# A nanobody against a recombinase catalytic domain

A phenylalanine on a target helix is the landmark of this site, its ring lying against the framework and CDR2 of a 116-residue nanobody. The target is a resolvase/invertase-type recombinase catalytic domain-containing protein from Euryarchaeota. All structures and outcomes here are computed, and none is measured in a lab.

Target sequence: MQPKNEELLKFEGIISELKRRDIVVLTHRPTRWGYVVDAVIPSEKVVILKMPDFFKFGVAMRMLQDLTTKLNGDGYQVLMMPRRKMNAEQISAFCDEISVKSPVLAA

Starting nanobody: EVQLVESGGGLVQPGRSLTLSCAASGFSISFHILGWYRQAPGKQRELVAAIYYEDVNYADSVKGRFTISRDNAKNSIYLQMNSLRPEDTALYYCAALEIRNFQWYWGQGTQVTVSS

Predicted complex (target, then binder):
Amino acid sequence: MQPKNEELLKFEGIISELKRRDIVVLTHRPTRWGYVVDAVIPSEKVVILKMPDFFKFGVAMRMLQDLTTKLNGDGYQVLMMPRRKMNAEQISAFCDEISVKSPVLAA
Amino acid sequence: EVQLVESGGGLVQPGRSLTLSCAASGFSISFHILGWYRQAPGKQRELVAAIYYEDVNYADSVKGRFTISRDNAKNSIYLQMNSLRPEDTALYYCAALEIRNFQWYWGQGTQVTVSS
Repeated sequence: MQPKNEELLKFEGIISELKRRDIVVLTHRPTRWGYVVDAVIPSEKVVILKMPDFFKFGVAMRMLQDLTTKLNGDGYQVLMMPRRKMNAEQISAFCDEISVKSPVLAA
Repeated sequence: EVQLVESGGGLVQPGRSLTLSCAASGFSISFHILGWYRQAPGKQRELVAAIYYEDVNYADSVKGRFTISRDNAKNSIYLQMNSLRPEDTALYYCAALEIRNFQWYWGQGTQVTVSS
């Protein structure tokens, strides 16, 4: 399903900001598990996913859990793009999150 | 350190209202899927409401009566519970899902008791 123009502008805004920061971004990348991810940032080991058009907690959570677990196994973390309109400050804050790493919980 | 602290629970009569609050620290709620769960004695924990940005989802049993909301400036989420029924009696938990690692964080819970 094709996203609305506003969602496309938000995604393009994030990609443009990353390019301005000299960060390499790969878009619309298939995975070996059949999922297609919206963006990959290899230098930070981050994947960006677009929020679905609607949120169904059971189904969406199962799919997100499966994909995130697989990406984590390859050393990648996941960020999810917000759906609301973002100004430049908000886009900058989202891109700052790309460099933030969550600590792995110690056993 | 990620923490979630619930408040607002109590004993109320059927038909009345309560507002639950959850204050988050150690992360920005903008980047987590947030929700309210509840667990009644002898039952499994169940989703009540979830929110991510503007998308919300509710359990069928609470639709039209409960409203989840958030205030990013206060890094907090809320559950407005109207028309409370005895079957809403449960320990209510605030929960956050860190999408990066699919990591759940849970509060300690706040008790809601609906009884005459």

Numbering runs sequentially along each chain, without an antibody scheme, and every edit is in the binder. At the start, binder Tyr37, Leu47 and Ala50 surround the landmark, target Phe57, while CDR2 follows target Met80 to Arg84. In CDR3, Arg100 pairs its backbone with target Val78 and forms a salt bridge with target Glu97, and Phe102 rests on a target helix.

## The CDR2 turn and the CDR3 tip

Mutant p.Glu54Gln + p.Phe102Thr gives a large loss in predicted affinity against the start. Beforehand, binder Glu54 lies against target Arg84, and binder Phe102 covers target Met61, Leu64, Gln65 and Thr68. The mutant cannot be placed reliably on the target. Threonine is probably too small to cover that helix face, though the lost charge at 54 may also matter.

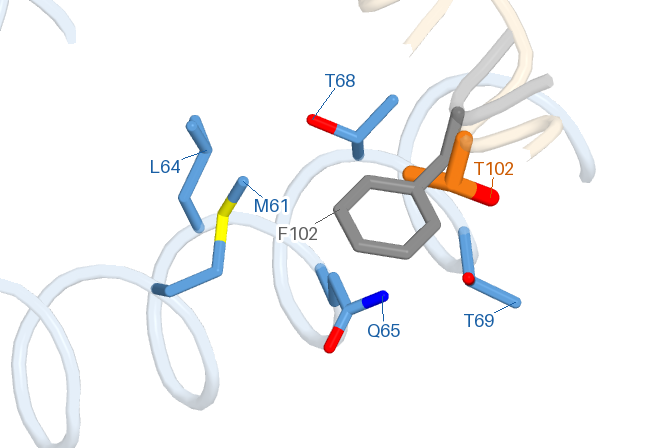
Edit p.Phe102Thr, with the old side chain gray, the new one orange, and target Met61, Leu64, Gln65 and Thr68 blue. Each close-up shows one of several predicted models, with close polar atoms joined by dashes; the description keeps to bonds found in a majority of the models.

The modeled complex suggests that p.Tyr53Leu + p.Glu54Thr + p.Asn101Val tightens binding relative to the start. Binder Leu53 keeps target Pro82 and adds Phe94, while binder Thr54 hydrogen-bonds to the backbone of target Arg84 and Lys85. Binder Val101, like the asparagine, only brushes the surface, but now approaches target Gln77 and Val104. Elsewhere, binder Ile33 gains target Met51 and Phe54. The credit cannot be divided, and all three edits carry forward.

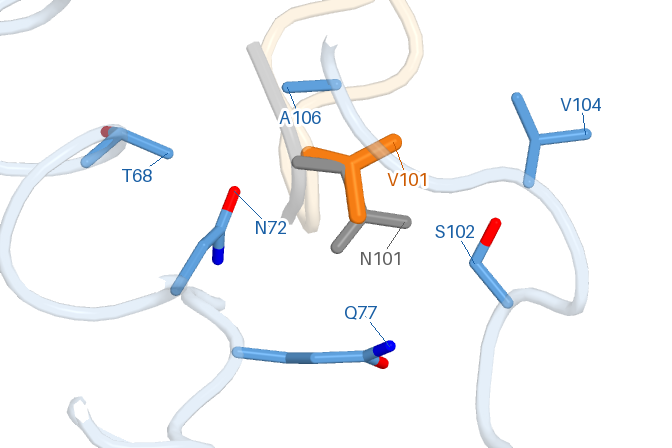
Edit p.Asn101Val beside target Thr68, Asn72, Gln77, Ser102 and Val104.

## CDR1 and CDR2 along the target's loops

With p.Ile33Asn + p.Ala59Trp, binding is expected to fall far below that of the best design so far. Binder Ile33 sits against target Met51 and Phe54, whereas asparagine just grazes Met51. Binder position 59 hardly reaches target Phe55 as either alanine or tryptophan. The likelier cost is a polar amide in a hydrophobic patch, and neither edit is kept.

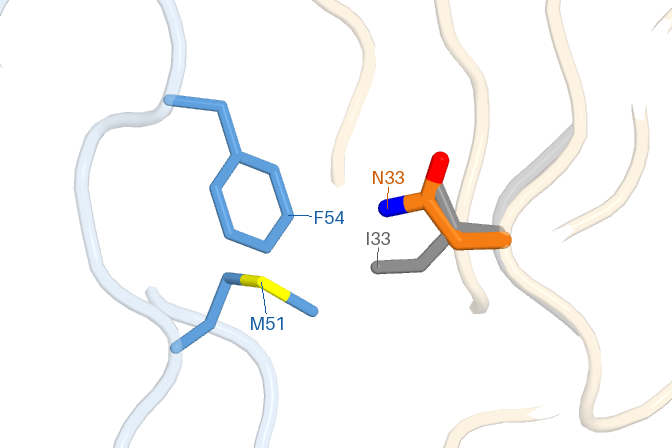
Edit p.Ile33Asn with target Met51 and Phe54.

Note that p.Leu53Tyr + p.Asn57Val is expected to strengthen the complex. Binder Tyr53 holds target Pro82 but gives up Phe94. Where binder Asn57 meets only target Phe55, valine meets Phe54, Phe55 and Phe57, and binder Leu47 and Ala50 also settle onto target Phe57. A nonpolar side chain plausibly suits this aromatic cluster better than an amide. Both edits join the best design so far.

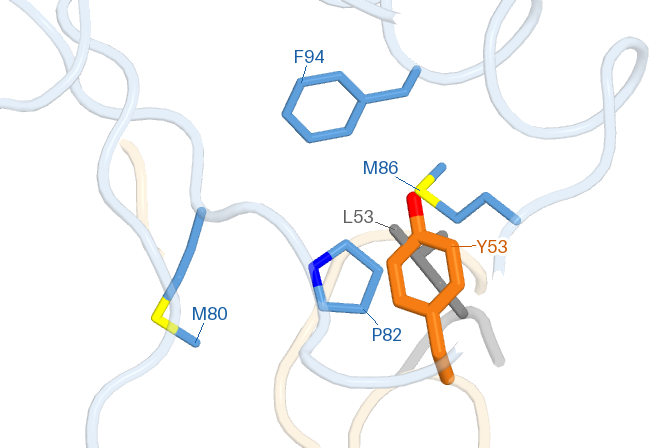
Edit p.Leu53Tyr among target Met80, Pro82, Met86 and Phe94.

When p.Phe31Tyr + p.Tyr53Trp + p.Val57Phe enters the best design so far, predicted binding declines. Binder residue 31 stays on target Glu97, and binder Trp53 extends from target Pro82 to Met86. The binder's new Phe57 loses target Phe55, and a salt bridge from binder Asp55 to target Arg84 disappears. Larger side chains seem to offer no net benefit here.

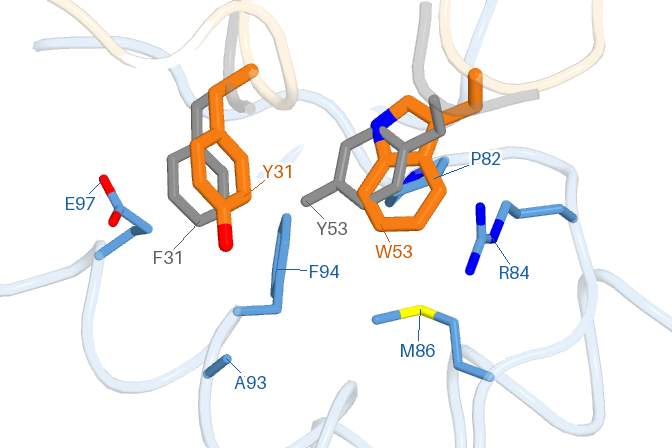
Edits p.Tyr53Trp + p.Phe31Tyr near target Pro82, Arg84, Met86, Phe94 and Glu97.

## CDR3 between strand and helix

For p.Ile99Leu + p.Arg100Tyr + p.Val101Ile, we'd expect much weaker binding than for the best design so far. Binder Ile99 lies against target Leu64, Val78 and Met80, and binder Val101 against target Gln77, Ser102 and Leu105. Between them, Arg100 reaches past target Leu79 to Glu97. No dependable pose emerges for the mutant. Tyrosine cannot replace the salt bridge, a plausible cause, though both neighbors change too.

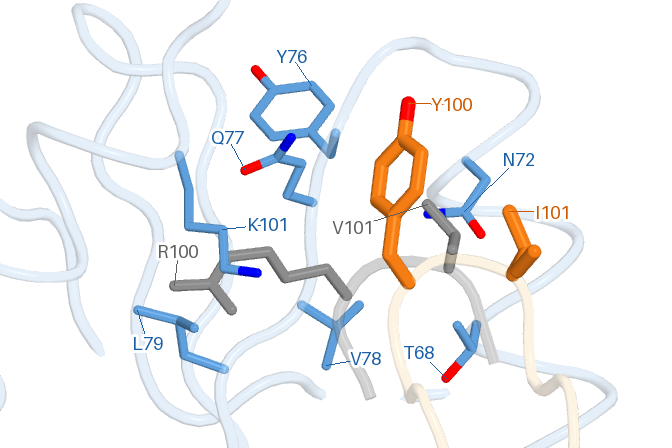
Edits p.Arg100Tyr + p.Val101Ile with target Asn72, Gln77, Val78, Leu79 and Lys101.

Mutant p.Ala50Leu + p.Glu98Leu + p.Phe102Gln shows a steep drop in predicted affinity. Before the edits, binder Ala50 touches target Phe57, binder Glu98 skims target Ser102, and binder Phe102 covers the helix. The mutant's placement is too uncertain to read new contacts. Losing the ring at 102 or crowding position 50 could each contribute.

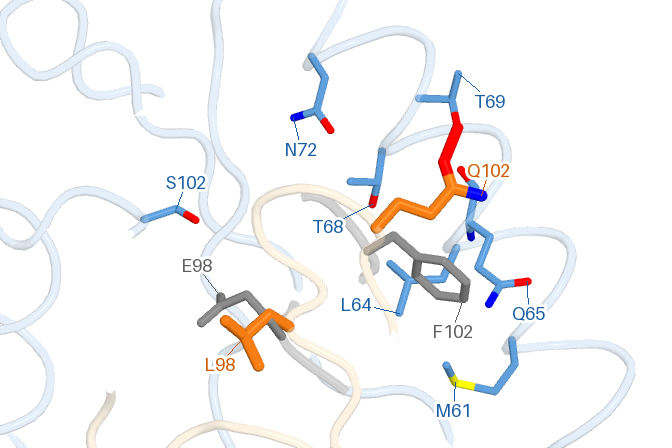
Edits p.Phe102Gln + p.Glu98Leu with target Met61, Leu64, Gln65, Thr68 and Ser102.

## The rim near target Arg84

Modeling suggests that p.Thr54Glu + p.Val56Thr tightens binding over the best design so far. Binder Thr54 by now scarcely reaches target Arg84, while the longer glutamate rests against it. Opposite charges may help, although no salt bridge is seen. Binder residue 56 has no consistent target contact before or after, so contacts leave its role unexplained. Both edits carry forward.

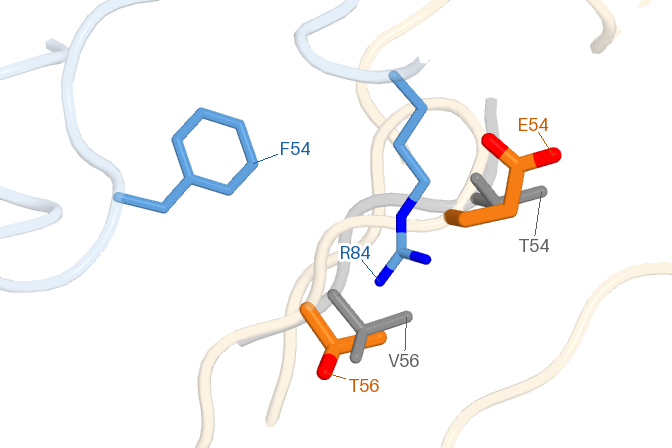
Edits p.Thr54Glu + p.Val56Thr with target Phe54 and Arg84.

Once p.Glu54Gly + p.Val101Asn is applied, binding is expected to decrease sharply. Binder Gly54 trades side-chain packing for a backbone hydrogen bond to target Arg84. Binder Val101 contacts target Gln77, Ser102, Val104 and Leu105, but asparagine only grazes Thr68 and Asn72. Binder Arg100 also loses its hold on target residues 100 to 102, suggesting that valine helps seat its neighbor.

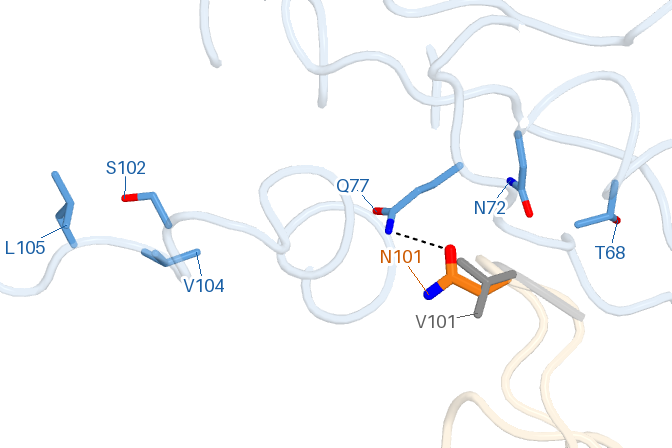
Edit p.Val101Asn among target Thr68, Asn72, Gln77, Ser102, Val104 and Leu105.

## The surface around target Met61

The set p.Ile33Gln + p.Val57Leu + p.Phe102His is expected to weaken the complex greatly. Binder Ile33 spans target Phe54, Phe57, Met61 and Met80, of which glutamine retains only Phe57. Binder Leu57 adds target Phe55, and binder His102 keeps the same helix partners. The lost packing points toward position 33, although the more polar histidine may also bury less favorably than phenylalanine.

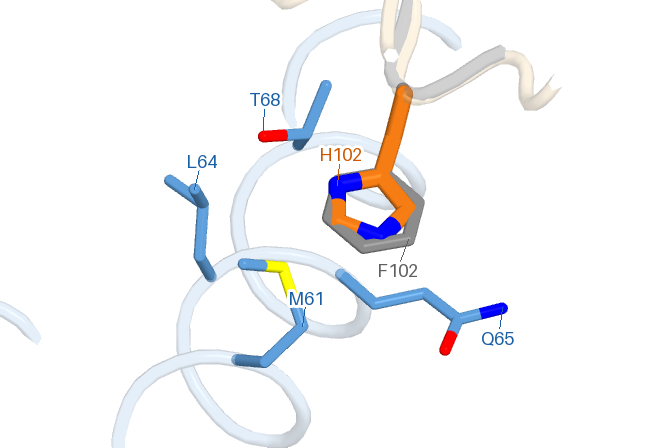
Edit p.Phe102His against target Met61, Leu64, Gln65 and Thr68.

When p.Phe31Met + p.Leu97His is introduced, computed binding declines steeply. Binder residue 31 keeps target Glu97 and exchanges Ala93 for Phe94. Binder His97 presses on target Met61, which leucine touches only lightly. These contacts do not explain the drop. One possibility is the cost of removing water from histidine in nonpolar surroundings.

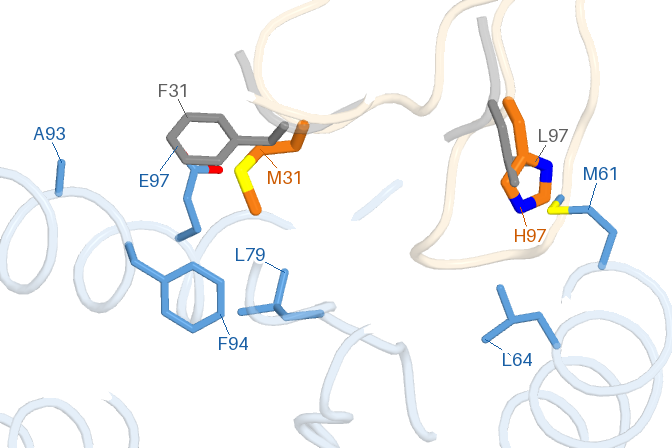
Edits p.Phe31Met + p.Leu97His with target Met61, Leu64, Ala93, Phe94 and Glu97.

## CDR3 positions 99 to 102

For p.Ile99Met + p.Arg100Leu, we'd expect binding far weaker than that of the best design so far. There, binder Ile99 sits on target Val78 and Met80, and binder Arg100 supplements its salt bridge with hydrogen bonds to the backbone of target Glu97 and Val100. The mutant finds no convincing pose. Leucine's side chain has neither charge nor hydrogen-bond donors, which probably contributes.

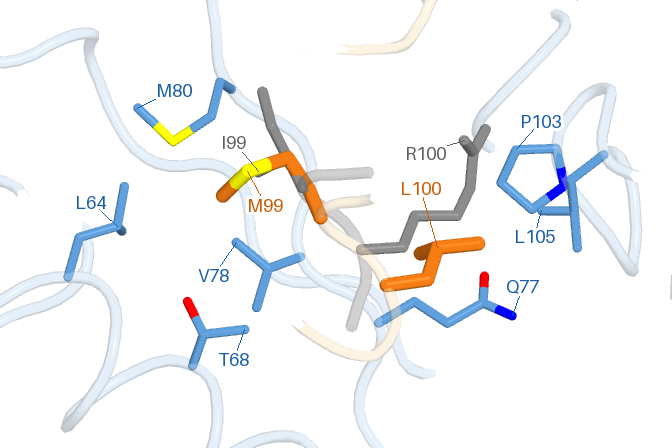
Edits p.Arg100Leu + p.Ile99Met near target Leu64, Gln77, Val78 and Met80.

Mutant p.Ile99Phe + p.Arg100Asn brings a large loss in predicted affinity. Binder Phe99 keeps target Val78 and Met80 and adds Leu64. Binder Asn100 hydrogen-bonds to target Gln77, but lacks both the Glu97 salt bridge and the backbone pairing with Val78. Asparagine appears too short for arginine's role. Binder Ile33 also loses target Met61 and Met80, perhaps displaced by the new ring.

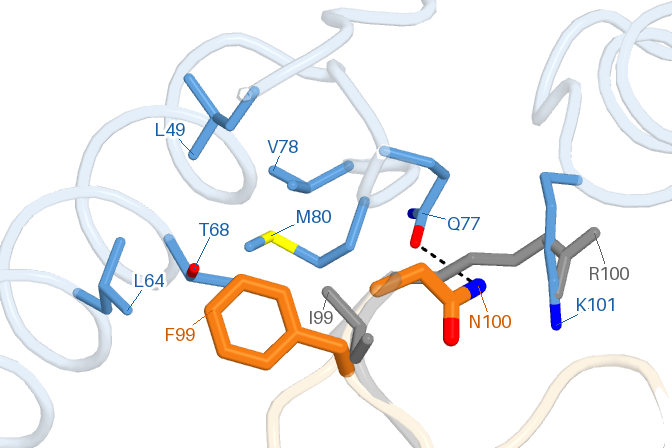
Edits p.Arg100Asn + p.Ile99Phe with target Leu64, Gln77, Val78, Met80 and Lys101.

The modeled complex suggests that p.Val101Leu + p.Phe102Tyr loosens binding. Binder Tyr102 preserves the helix contacts and adds a hydrogen bond to the backbone of target Met61. Binder Leu101 loses target Leu105, and binder Arg100 slips off target Lys101. The extra bond apparently does not repay a poorer fit at 101 or the cost of burying a hydroxyl.

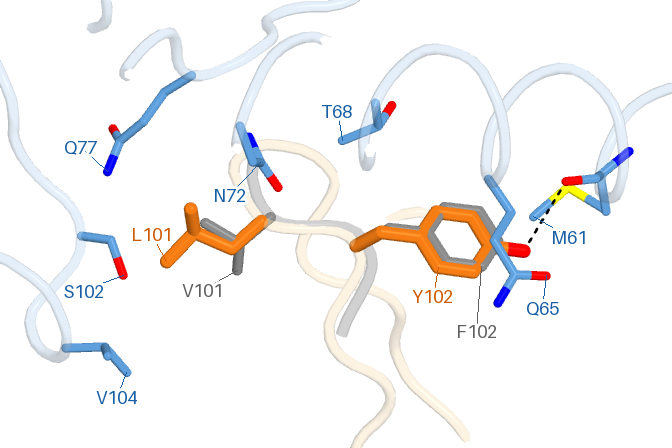
Edits p.Val101Leu + p.Phe102Tyr beside target Met61, Gln65, Gln77, Ser102 and Val104.

## Across the CDR2 and CDR3 faces

With p.Ala50Met + p.Tyr53Phe, binding is expected to decrease relative to the best design so far. Binder residues 50 and 53 keep their respective partners, target Phe57 and Pro82, but binder Ile33 loses target Phe54 and Phe57. Methionine may crowd the aromatic cluster, although the missing hydroxyl at 53 cannot be ruled out.

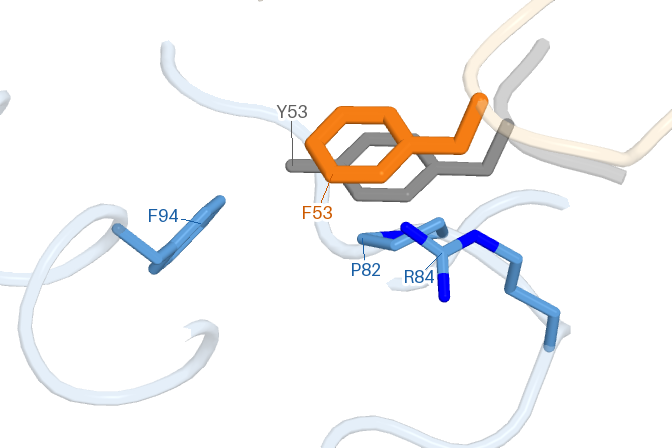
Edit p.Tyr53Phe with target Pro82, Arg84 and Phe94.

Note that p.Asp55Gln + p.Arg100His is expected to weaken the complex severely. Before the change, binder Asp55 touches target Met51 and binder Arg100 links the target's strand to Glu97. Afterward, the binder has no trustworthy placement. Histidine is shorter than arginine and mostly neutral, so it probably cannot sustain that link.

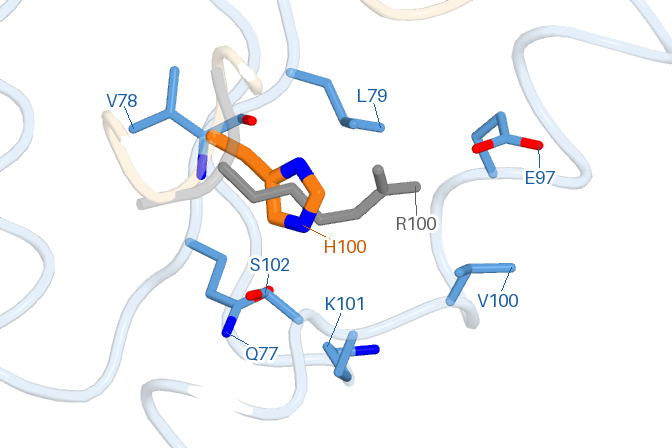
Edit p.Arg100His, laid onto the earlier design's pose, with target Gln77, Val78, Leu79, Glu97 and Val100.

When p.Ala50Leu + p.Tyr52Met + p.Val101Leu enters the best design so far, predicted binding falls sharply. Binder Met52 keeps target Met51 and Met80 but loses Phe54, Pro82 and tyrosine's hydrogen bond to the Met80 backbone, which binder Tyr53 now bonds to instead. Binder Leu50 stays on target Phe57 as binder Ile33 loses packing, and binder Leu101 leaves target Gln77 and Val104. The damage may be shared.

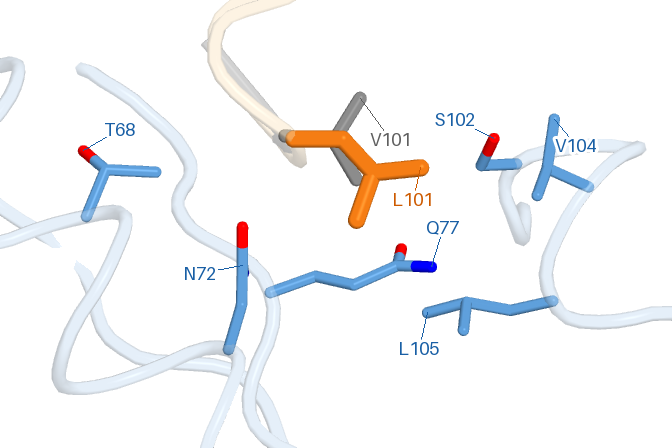
Edit p.Val101Leu among target Gln77, Ser102, Val104 and Leu105.

## The whole interface

The best design overall is the p.Thr54Glu + p.Val56Thr mutant, with a confidently modeled interface and much stronger predicted binding than the start. Binder positions 53 and 54 are back to their starting residues, so the net change is p.Val56Thr + p.Asn57Val + p.Asn101Val.

Final sequence: EVQLVESGGGLVQPGRSLTLSCAASGFSISFHILGWYRQAPGKQRELVAAIYYEDTVYADSVKGRFTISRDNAKNSIYLQMNSLRPEDTALYYCAALEIRVFQWYWGQGTQVTVSS

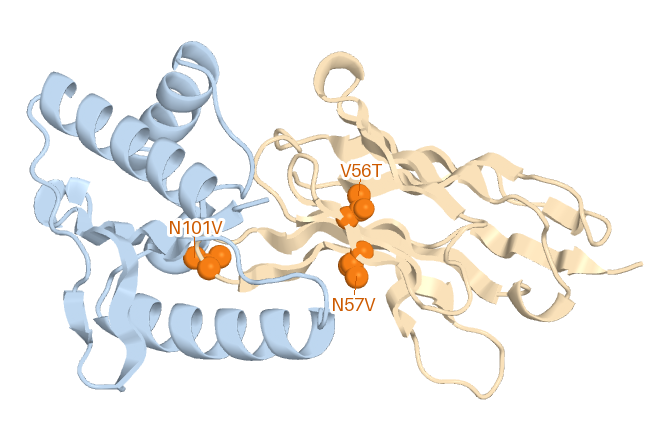
The whole final complex, with the target pale blue, the binder pale orange, and side chains that differ from the start as orange spheres.

Every mutant combines edits, so preferences at single positions are inferences. In CDR3, the predictions favor Arg100, long and charged enough to pair with target Glu97, flanked by the beta-branched hydrophobes Ile99 and Val101. They also favor a nonpolar ring, binder Phe102, on the helix from target Met61 to Thr68.

Around target Phe54 and Phe57, they favor binder Ile33, a small Ala50 and a compact Val57. Binder Tyr52 supplies both packing and a hydrogen bond at target Met80. The rim looks more permissive, since Leu or Tyr at binder 53 and Thr or Glu at 54 all appear in predicted gains.

The predictions disfavor polar side chains at binder 33, 97, 101 and 102, extra bulk at 50, 57 and 101, and every tested replacement of Arg100. Overall, they favor closely fitted hydrophobic side chains around an arginine anchor.